The chemical problem on this thioesterase domain-containing protein from Bacteroidota is a mixed surface. Loops, strands and helices meet at the site, putting hydrophobic side chains beside charged ones and exposed backbone. A nanobody has to cover the greasy parts without burying polar groups unpartnered.

Target: MNIEELNNFCKDTLIGHLDIEFLEYGPDFVLARMPVDSKKIQPMGILHGGASLALAETVASVGSYFLVDPEKYAVMGMQVSGNHINPVTGGTVYARAELLHKGTMTHIWDVRIETEDKKPAALIRVTMAVVEKEKLRNK

Starting nanobody: EVQLVESGGGQVETGGSLRLSCQASGSTDDITVMAWFRQRPGKEREFVATIRIFDDSTTYGSSVKGRFTISRDNAKSTVYLQMNSLKPEDTAVYYCYAIDNDDDSWGQGTQVTVSS

Predicted structure:
């Protein structure tokens, strides 16, 4: 699946609702961006921390999806923990997920979110669960 | 444990072609992804191409898309990088990379030099 296909696949989901656009991915990283507009601003006029966490989980989920056999396994967020560093009032933020650990049943991703001028907005750790699709079918 | 050995580097003129090979050995049954990275003089290591072992799906860095092709040998854990329309900017050490069970592995690198 190339970047264009990935973005089309995600357009009618929460990912598309947040206007998250994937830019590049490789074997151990995923890069995406998200505009900081009225849909992502909290009442005090800065980027909602939860929008940042949603962006981080999104890029980690895509990274983990490409590391497993999609016919046999699903990937699901297990834990998302973040520190919001600098407030963001507009523009676009860029998220880069980097793989820290690939286990049999869990993947750990480090996600850095930065502004266009490369100021840190958030530092986030994501744990993804790898689950057999056969087991999900019985629920 | 996985060991990676690159070969096929060398000198070539602008517009020429080279084919790099990377042979994986050891616990190769657990490899899920193989890739090529490169490090140009004075630059950080950058992504070139990757192939997913389950279905041979591929992605490429923007600077090499349309010129480079990653492939693998169905019978062996060997990955190739066909490099066409080479430019002086492609001069770099090319590294093979693999992700297996609990770890990742890097090759020692092979030098590619593209002369004007």
């Amino acid at each position: 699946m190339n970047i264009e296909e990935l973005n089309n696949f995600c357009k009618d989901t929460l990912i598309g609702h947040l206007d998250i656009e994937f830019l590049e991915y490789g074997p151990d990283f995923v890069l995406a961006r998200m505009p900081v507009d009225s849909k992502k601003i909290q009442p005090m006029g800065i980027l909602h921390g939860g929008a940042s966490l949603a962006l981080a989980e999104t890029v980690a989920s895509v990274g983990s999806y490409f590391l497993v056999d999609p016919e046999k396994y699903a990937v699901m967020g297990m834990q998302v923990s973040g520190n919001h560093i600098n407030p963001v009032t507009g523009g676009t933020v860029y998220a880069r997920a980097e793989l820290l650990h690939k286990g049999t049943m869990t993947h750990i991703w480090d996600v850095r979110i930065e502004t266009e001028d490369k100021k840190p907005a958030a530092l986030i750790r994501v744990t993804m669960a790898v689950v057999e699709k056969e087991k999900l079918r019985n629920k | 444990e996985v060991q990676l050995v690159e070969s096929g580097g060398g000198q070539v003129e602008t517009g020429g072609s080279l084919r790099l090979s990377c042979q994986a050995s050891g616990s190769t049954d657990d490899i899920t992804v193989m890739a090529w990275f490169r490090q140009r003089p004075g630059k950080e290591r950058e992504f070139v191409a990757t192939i997913r072992i389950f279905d041979d799906s591929t992605t490429y860095g923007s600077s090499v898309k349309g010129r480079f092709t990653i492939s693998r040998d169905n019978a062996k854990s060997t990955v190739y990088l066909q490099m066409n329309s080479l430019k002086p900017e492609d001069t770099a050490v090319y590294y093979c990379y693999a992700i297996d069970n609990d770890d990742d592995s890097w090759g020692q690198g092979t030098q590619v030099t593209v002369s004007s």

Nothing here has been assayed: the structures and all effects on binding are model predictions. Numbering runs sequentially along each chain, not by an antibody scheme. Mutations are always in the binder, and "the parent" is the best design so far.

## Variant 1

Given isoleucine in place of Thr32, methionine in place of Arg52 and alanine in place of Asp102, the model expects greatly diminished binding. It finds no reliable pose. Arg52, in CDR2, lies against target Phe66 and Pro70 in the parent, while the other two only graze the target. That makes Arg52 the natural suspect, though all three mutations remove polar groups.

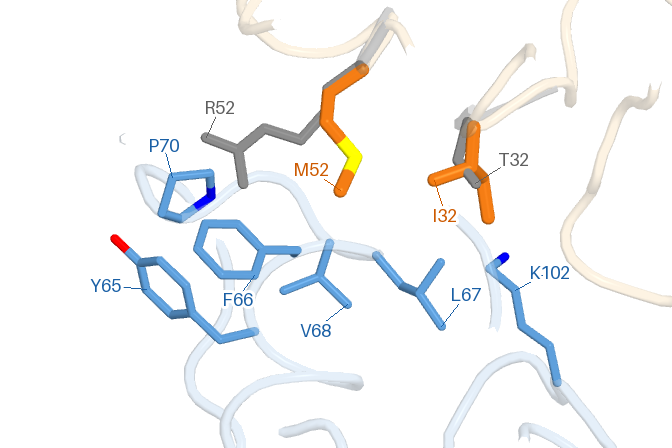
Methionine 52 and isoleucine 32 overlaid near target Phe66, Leu67 and Pro70, with old side chains gray, new ones orange and target residues blue. Throughout, dashed lines are the polar contacts of just the one model drawn; some don't hold up in repeat predictions, and the text doesn't count them.

## Variant 2

For serine in place of Phe54 and glutamine in place of Asn101, the predicted call is stronger binding. Position 54 gives up its packing on target Val68 and Asp69. In CDR3, the longer Gln101 reaches target Tyr73 and hydrogen bonds with Lys102 and the Thr104 backbone. Added reach or relief from a bulky ring could each help. This becomes the parent.

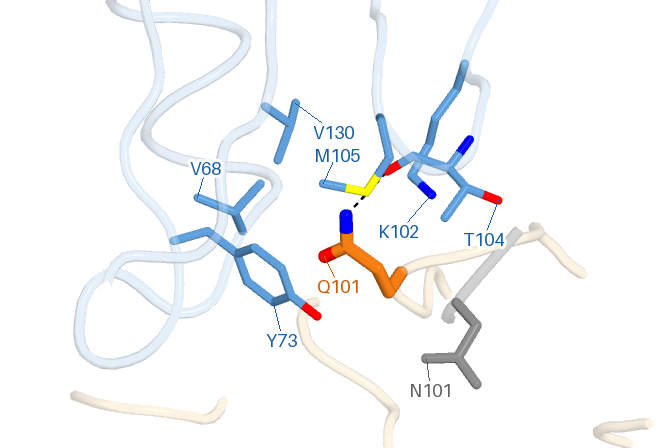
Glutamine in place of Asn101, overlaid near target Tyr73, Lys102 and Thr104.

## Variant 3

With threonine in place of Ser57, the binder is predicted to bind less readily. Both residues touch target Met1 and hydrogen bond to its backbone, but binder Val33 loses target Leu67. The extra methyl may nudge the pose; the local contacts don't explain the drop.

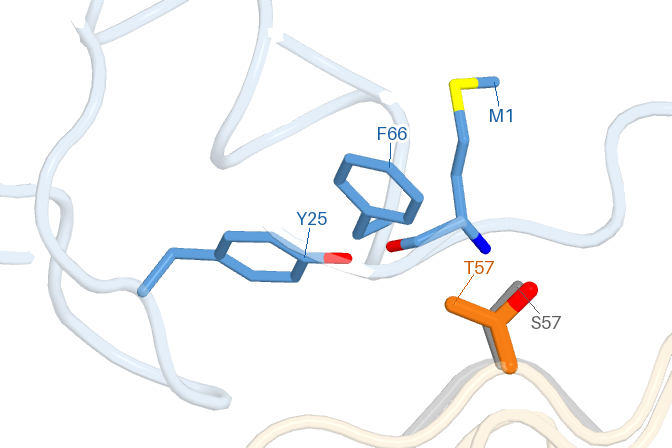
Threonine in place of Ser57, near target Met1 and Tyr25.

## Variant 4

Given isoleucine in place of Val33 and lysine in place of Gln101, expected binding is much diminished. Lys101 keeps glutamine's contacts. In CDR1, Ile33 loses target Leu67 and only brushes Pro27 and Phe66, while binder Thr50 comes off Pro27. Crowding at 33 is plausible, as is repulsion between the new lysine and target Lys102.

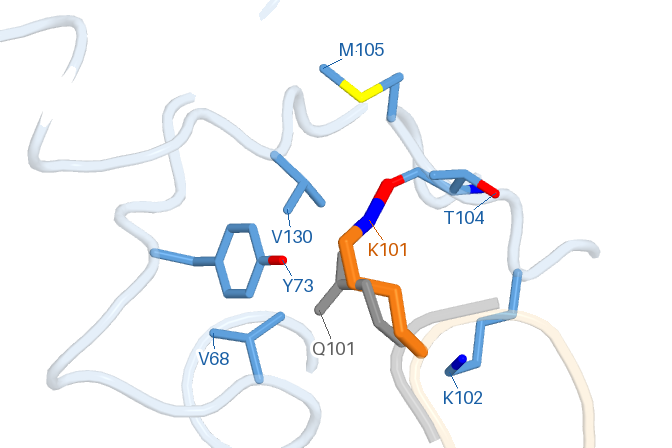
Lysine in place of Gln101, near target Tyr73, Lys102 and Thr104.

## Variant 5

For methionine in place of Thr32, arginine in place of Ser54 and asparagine in place of Asp102, the prediction is far weaker binding. No dependable pose emerges. In the parent, Thr32 hydrogen bonds to the target's Leu67 backbone and Asp102 to target Thr104. Methionine cannot replace the first bond, and arginine adds considerable bulk, but their effects cannot be separated.

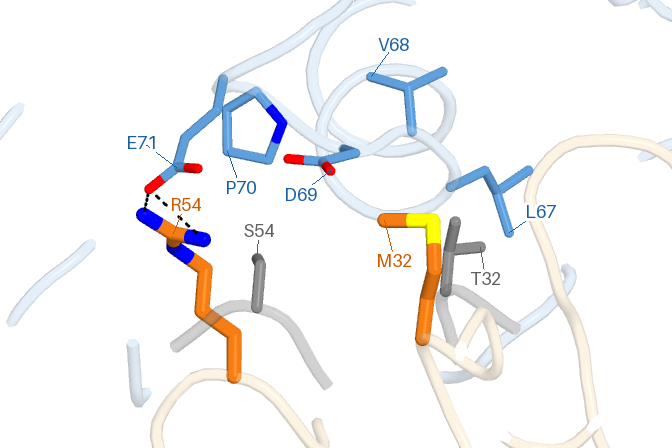
Methionine 32 and arginine 54, near target Leu67, Val68 and Asp69.

## Variant 6

With valine in place of Thr32, alanine in place of Ser57 and asparagine in place of Gln101, the binder should bind more readily, according to the model. Val32 trades the backbone bond for packing on target Lys102, Ala57 lets go of target Met1, and Asn101 hydrogen bonds to Lys102. Binder Val33 and Ile99 regain target Pro27, suggesting that better seating there outweighs several lost hydrogen bonds. All three mutations carry forward.

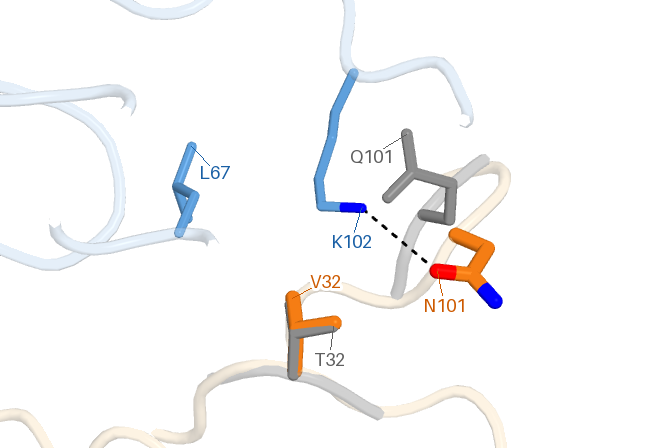
Valine 32 and asparagine 101, overlaid near target Leu67 and Lys102.

## Variant 7

Given valine in place of Ile53 and glycine in place of Asn101, the model expects essentially unaltered binding. Neither residue at 53 holds a steady contact, and Gly101 bonds to target Lys102 through its backbone, so the asparagine side chain looks dispensable. The parent stays.

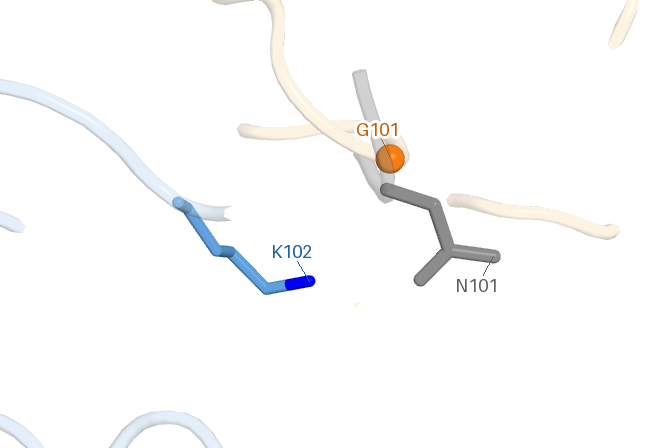
Glycine in place of Asn101, beside target Lys102.

## Variant 8

For alanine in place of Asp55, methionine in place of Thr59 and phenylalanine in place of Ile99, the computed call is much weaker binding. The model cannot place this variant with confidence. In the parent, Asp55 just grazes target Pro70, Thr59 rests on Tyr25, and Ile99 touches Pro27 and Lys102. Either enlarged side chain could overfill its space.

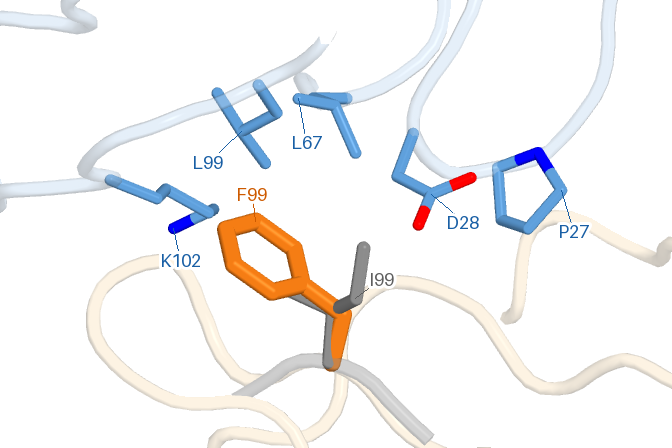
Phenylalanine in place of Ile99, overlaid near target Pro27 and Lys102.

## Variant 9

With valine in place of Tyr97, the binder is predicted to bind far less readily. The tyrosine packs against target Pro27 and Asp28 and hydrogen bonds to the latter; valine reaches neither. Binder Val33 and Ala35 also lose Pro27. Aromatic rings sit well against proline, and this one apparently steadies the surrounding contacts too.

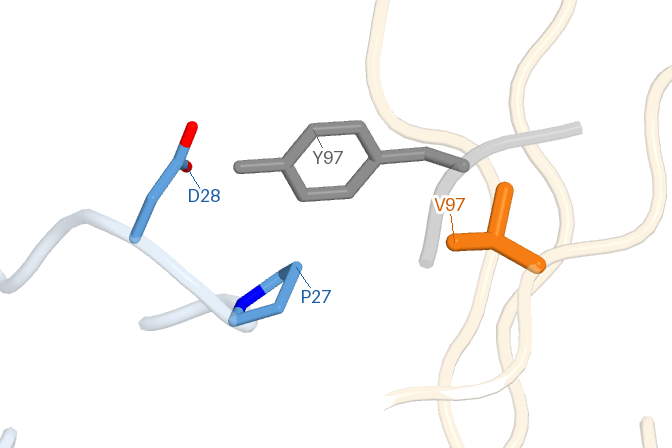
Valine in place of Tyr97, near target Pro27 and Asp28.

## Variant 10

Given serine in place of Thr59, the model expects improved binding. Serine keeps the packing on target Tyr25 and adds a hydrogen bond to its backbone, while binder Thr58 gains a backbone bond to the same residue. Dropping the methyl probably lets this stretch approach the target strand more closely. Although Val33 loses target Leu67, this is the new parent.

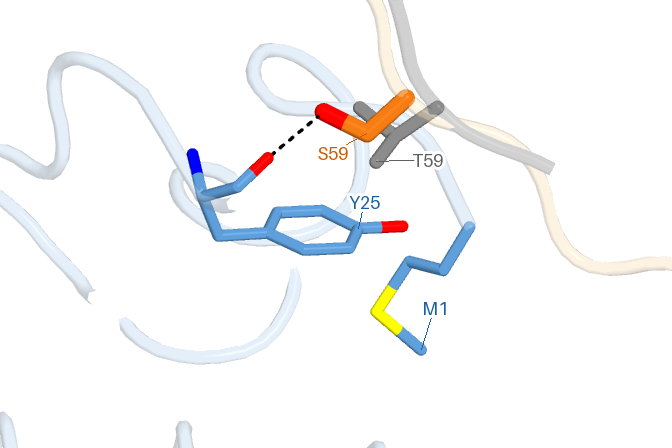
Serine in place of Thr59, near target Met1 and Tyr25.

## Variant 11

For isoleucine in place of Val32, methionine in place of Ala35 and lysine in place of Thr58, predicted binding is far weaker. There is no trustworthy pose. In the parent, Val32 touches target Leu67, Ala35 meets Pro27, and Thr58 bonds to Tyr25 through its backbone. All three grow, and methionine seems especially hard to fit where alanine already reaches the proline.

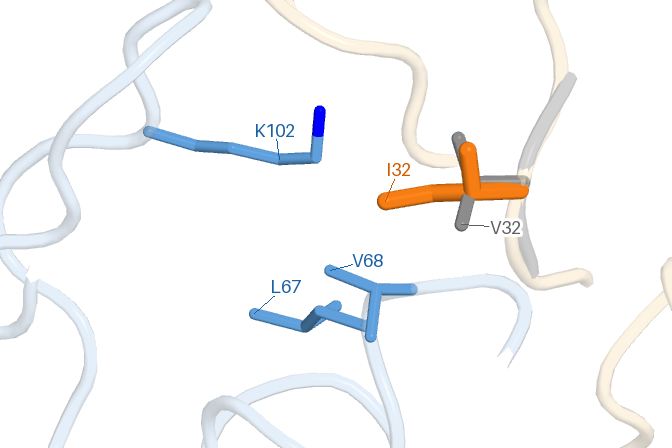
Isoleucine in place of Val32, overlaid near target Leu67 and Val68.

## Variant 12

With tyrosine in place of Val33, the binder is expected to bind much less readily. Valine sits against target Pro27, and this mutation alone leaves the model without a credible pose. The likely reason is lack of room, consistent with the earlier Ile33 variant.

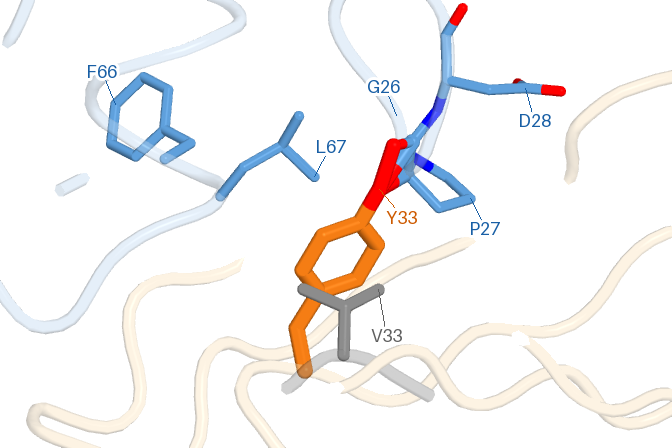
Tyrosine in place of Val33, near target Pro27, Phe66 and Leu67.

## Variant 13

Given proline in place of Arg52, glycine in place of Ser59 and tryptophan in place of Asn101, the model expects sharply diminished binding. No pose is convincing. The parent's Arg52 hydrogen bonds to the backbone of target Tyr65 and Val68, and Ser59 to that of Tyr25. Neither replacement can supply those bonds, and tryptophan adds bulk where asparagine only skims target Lys102.

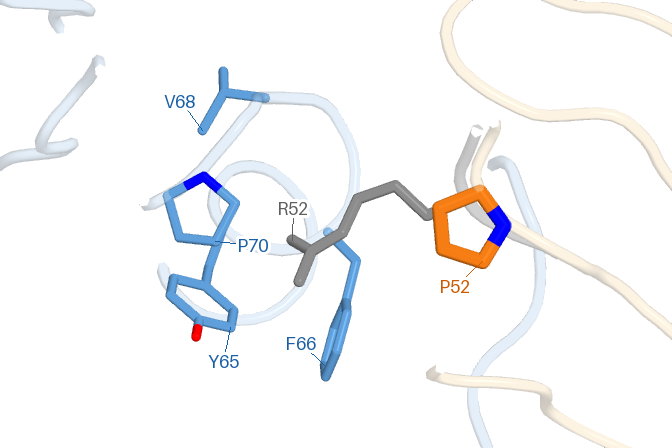
Proline in place of Arg52, overlaid near target Tyr65, Phe66, Val68 and Pro70.

## Variant 14

For leucine in place of Arg52 and asparagine in place of Ser54, the predicted call is far weaker binding. Again the placement is unreliable. Leucine might mimic arginine's greasy stem, but its side chain cannot donate hydrogen bonds. Asparagine may also disturb serine's fit against target Asp69.

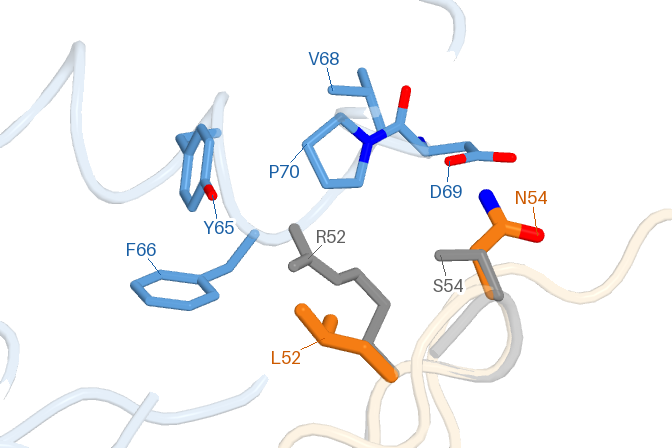
Leucine 52 and asparagine 54, overlaid near target Tyr65, Val68 and Asp69.

## Variant 15

With leucine in place of Arg52, glutamine in place of Ile99 and aspartate in place of Asn101, the binder is predicted to bind far less readily. No firm pose appears. Besides losing arginine's bonds, it puts a polar amide where isoleucine covers target Pro27. Any attraction between Asp101 and target Lys102 seems insufficient to compensate.

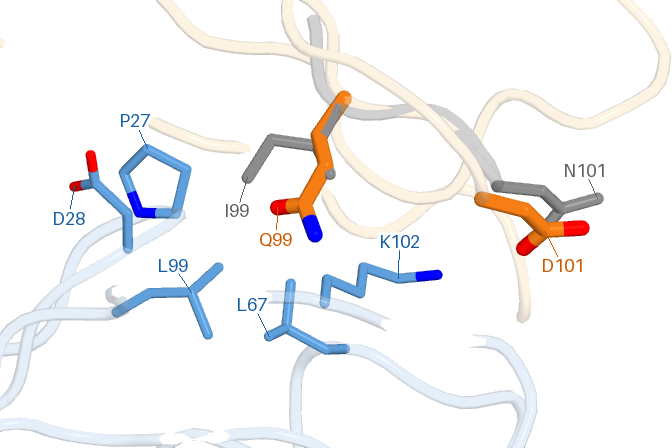
Glutamine 99 and aspartate 101, overlaid near target Pro27 and Lys102.

## Variant 16

Given leucine in place of Val32 and lysine in place of Arg52, expected binding is greatly diminished. Lysine keeps both backbone hydrogen bonds and target Phe66, but loses Pro70. Leu32 only brushes target Leu67 and Lys102, and binder Ser54 leaves Asp69. Charge and hydrogen bonds at 52 therefore do not suffice here: arginine's flat head may matter, or leucine may fit poorly.

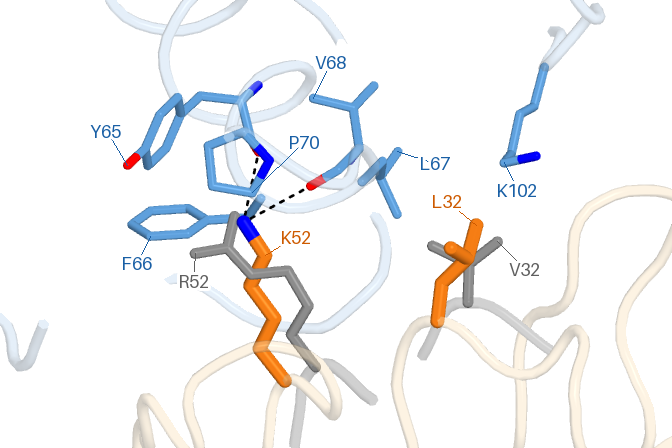
Lysine 52 and leucine 32, near target Phe66, Leu67 and Pro70.

## What the target wants

The best design is variant 10, with a confidently modelled interface and far better predicted binding than the start. It carries Val32, Ser54, Ala57 and Ser59, with position 101 back to asparagine.

Final nanobody: EVQLVESGGGQVETGGSLRLSCQASGSTDDIVVMAWFRQRPGKEREFVATIRISDDATSYGSSVKGRFTISRDNAKSTVYLQMNSLKPEDTAVYYCYAIDNDDDSWGQGTQVTVSS

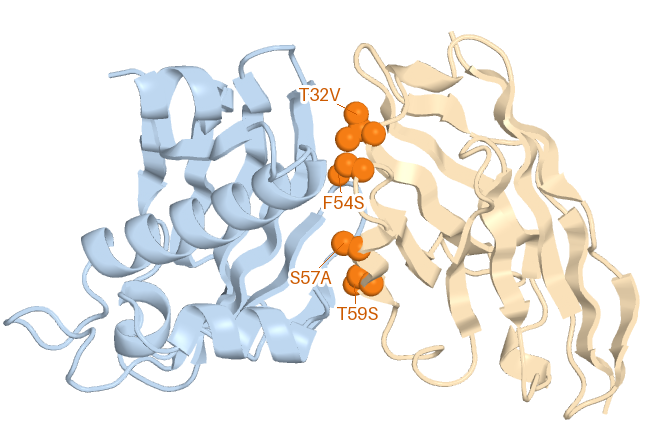
The final complex, with the target pale blue, the binder pale orange and side chains that differ from the start as orange spheres.

The predictions favor a snug, largely hydrophobic cradle for target Pro27, built from binder Val33, Ala35, Thr50, Tyr97, Ile99 and framework Phe37 and Phe47. Single mutations support keeping 33 small and retaining the tyrosine at 97.

Around that cradle, they favor serine at 59, which joins the Thr58 backbone in bonding to target Tyr25. Arginine at 52 supplies both backbone hydrogen bonds and packing on target Phe66 and Pro70; every variant replacing it fares much worse, though each carries other mutations. Binder Val32 covers target Leu67, Ser54 meets target Asp69, and framework Lys65 forms a salt bridge with target Glu4.

Positions 53 and 101 look more forgiving. The predictions argue against adding bulk around the proline or at 57 and, less certainly, against side chains larger than valine at 32 or serine at 54.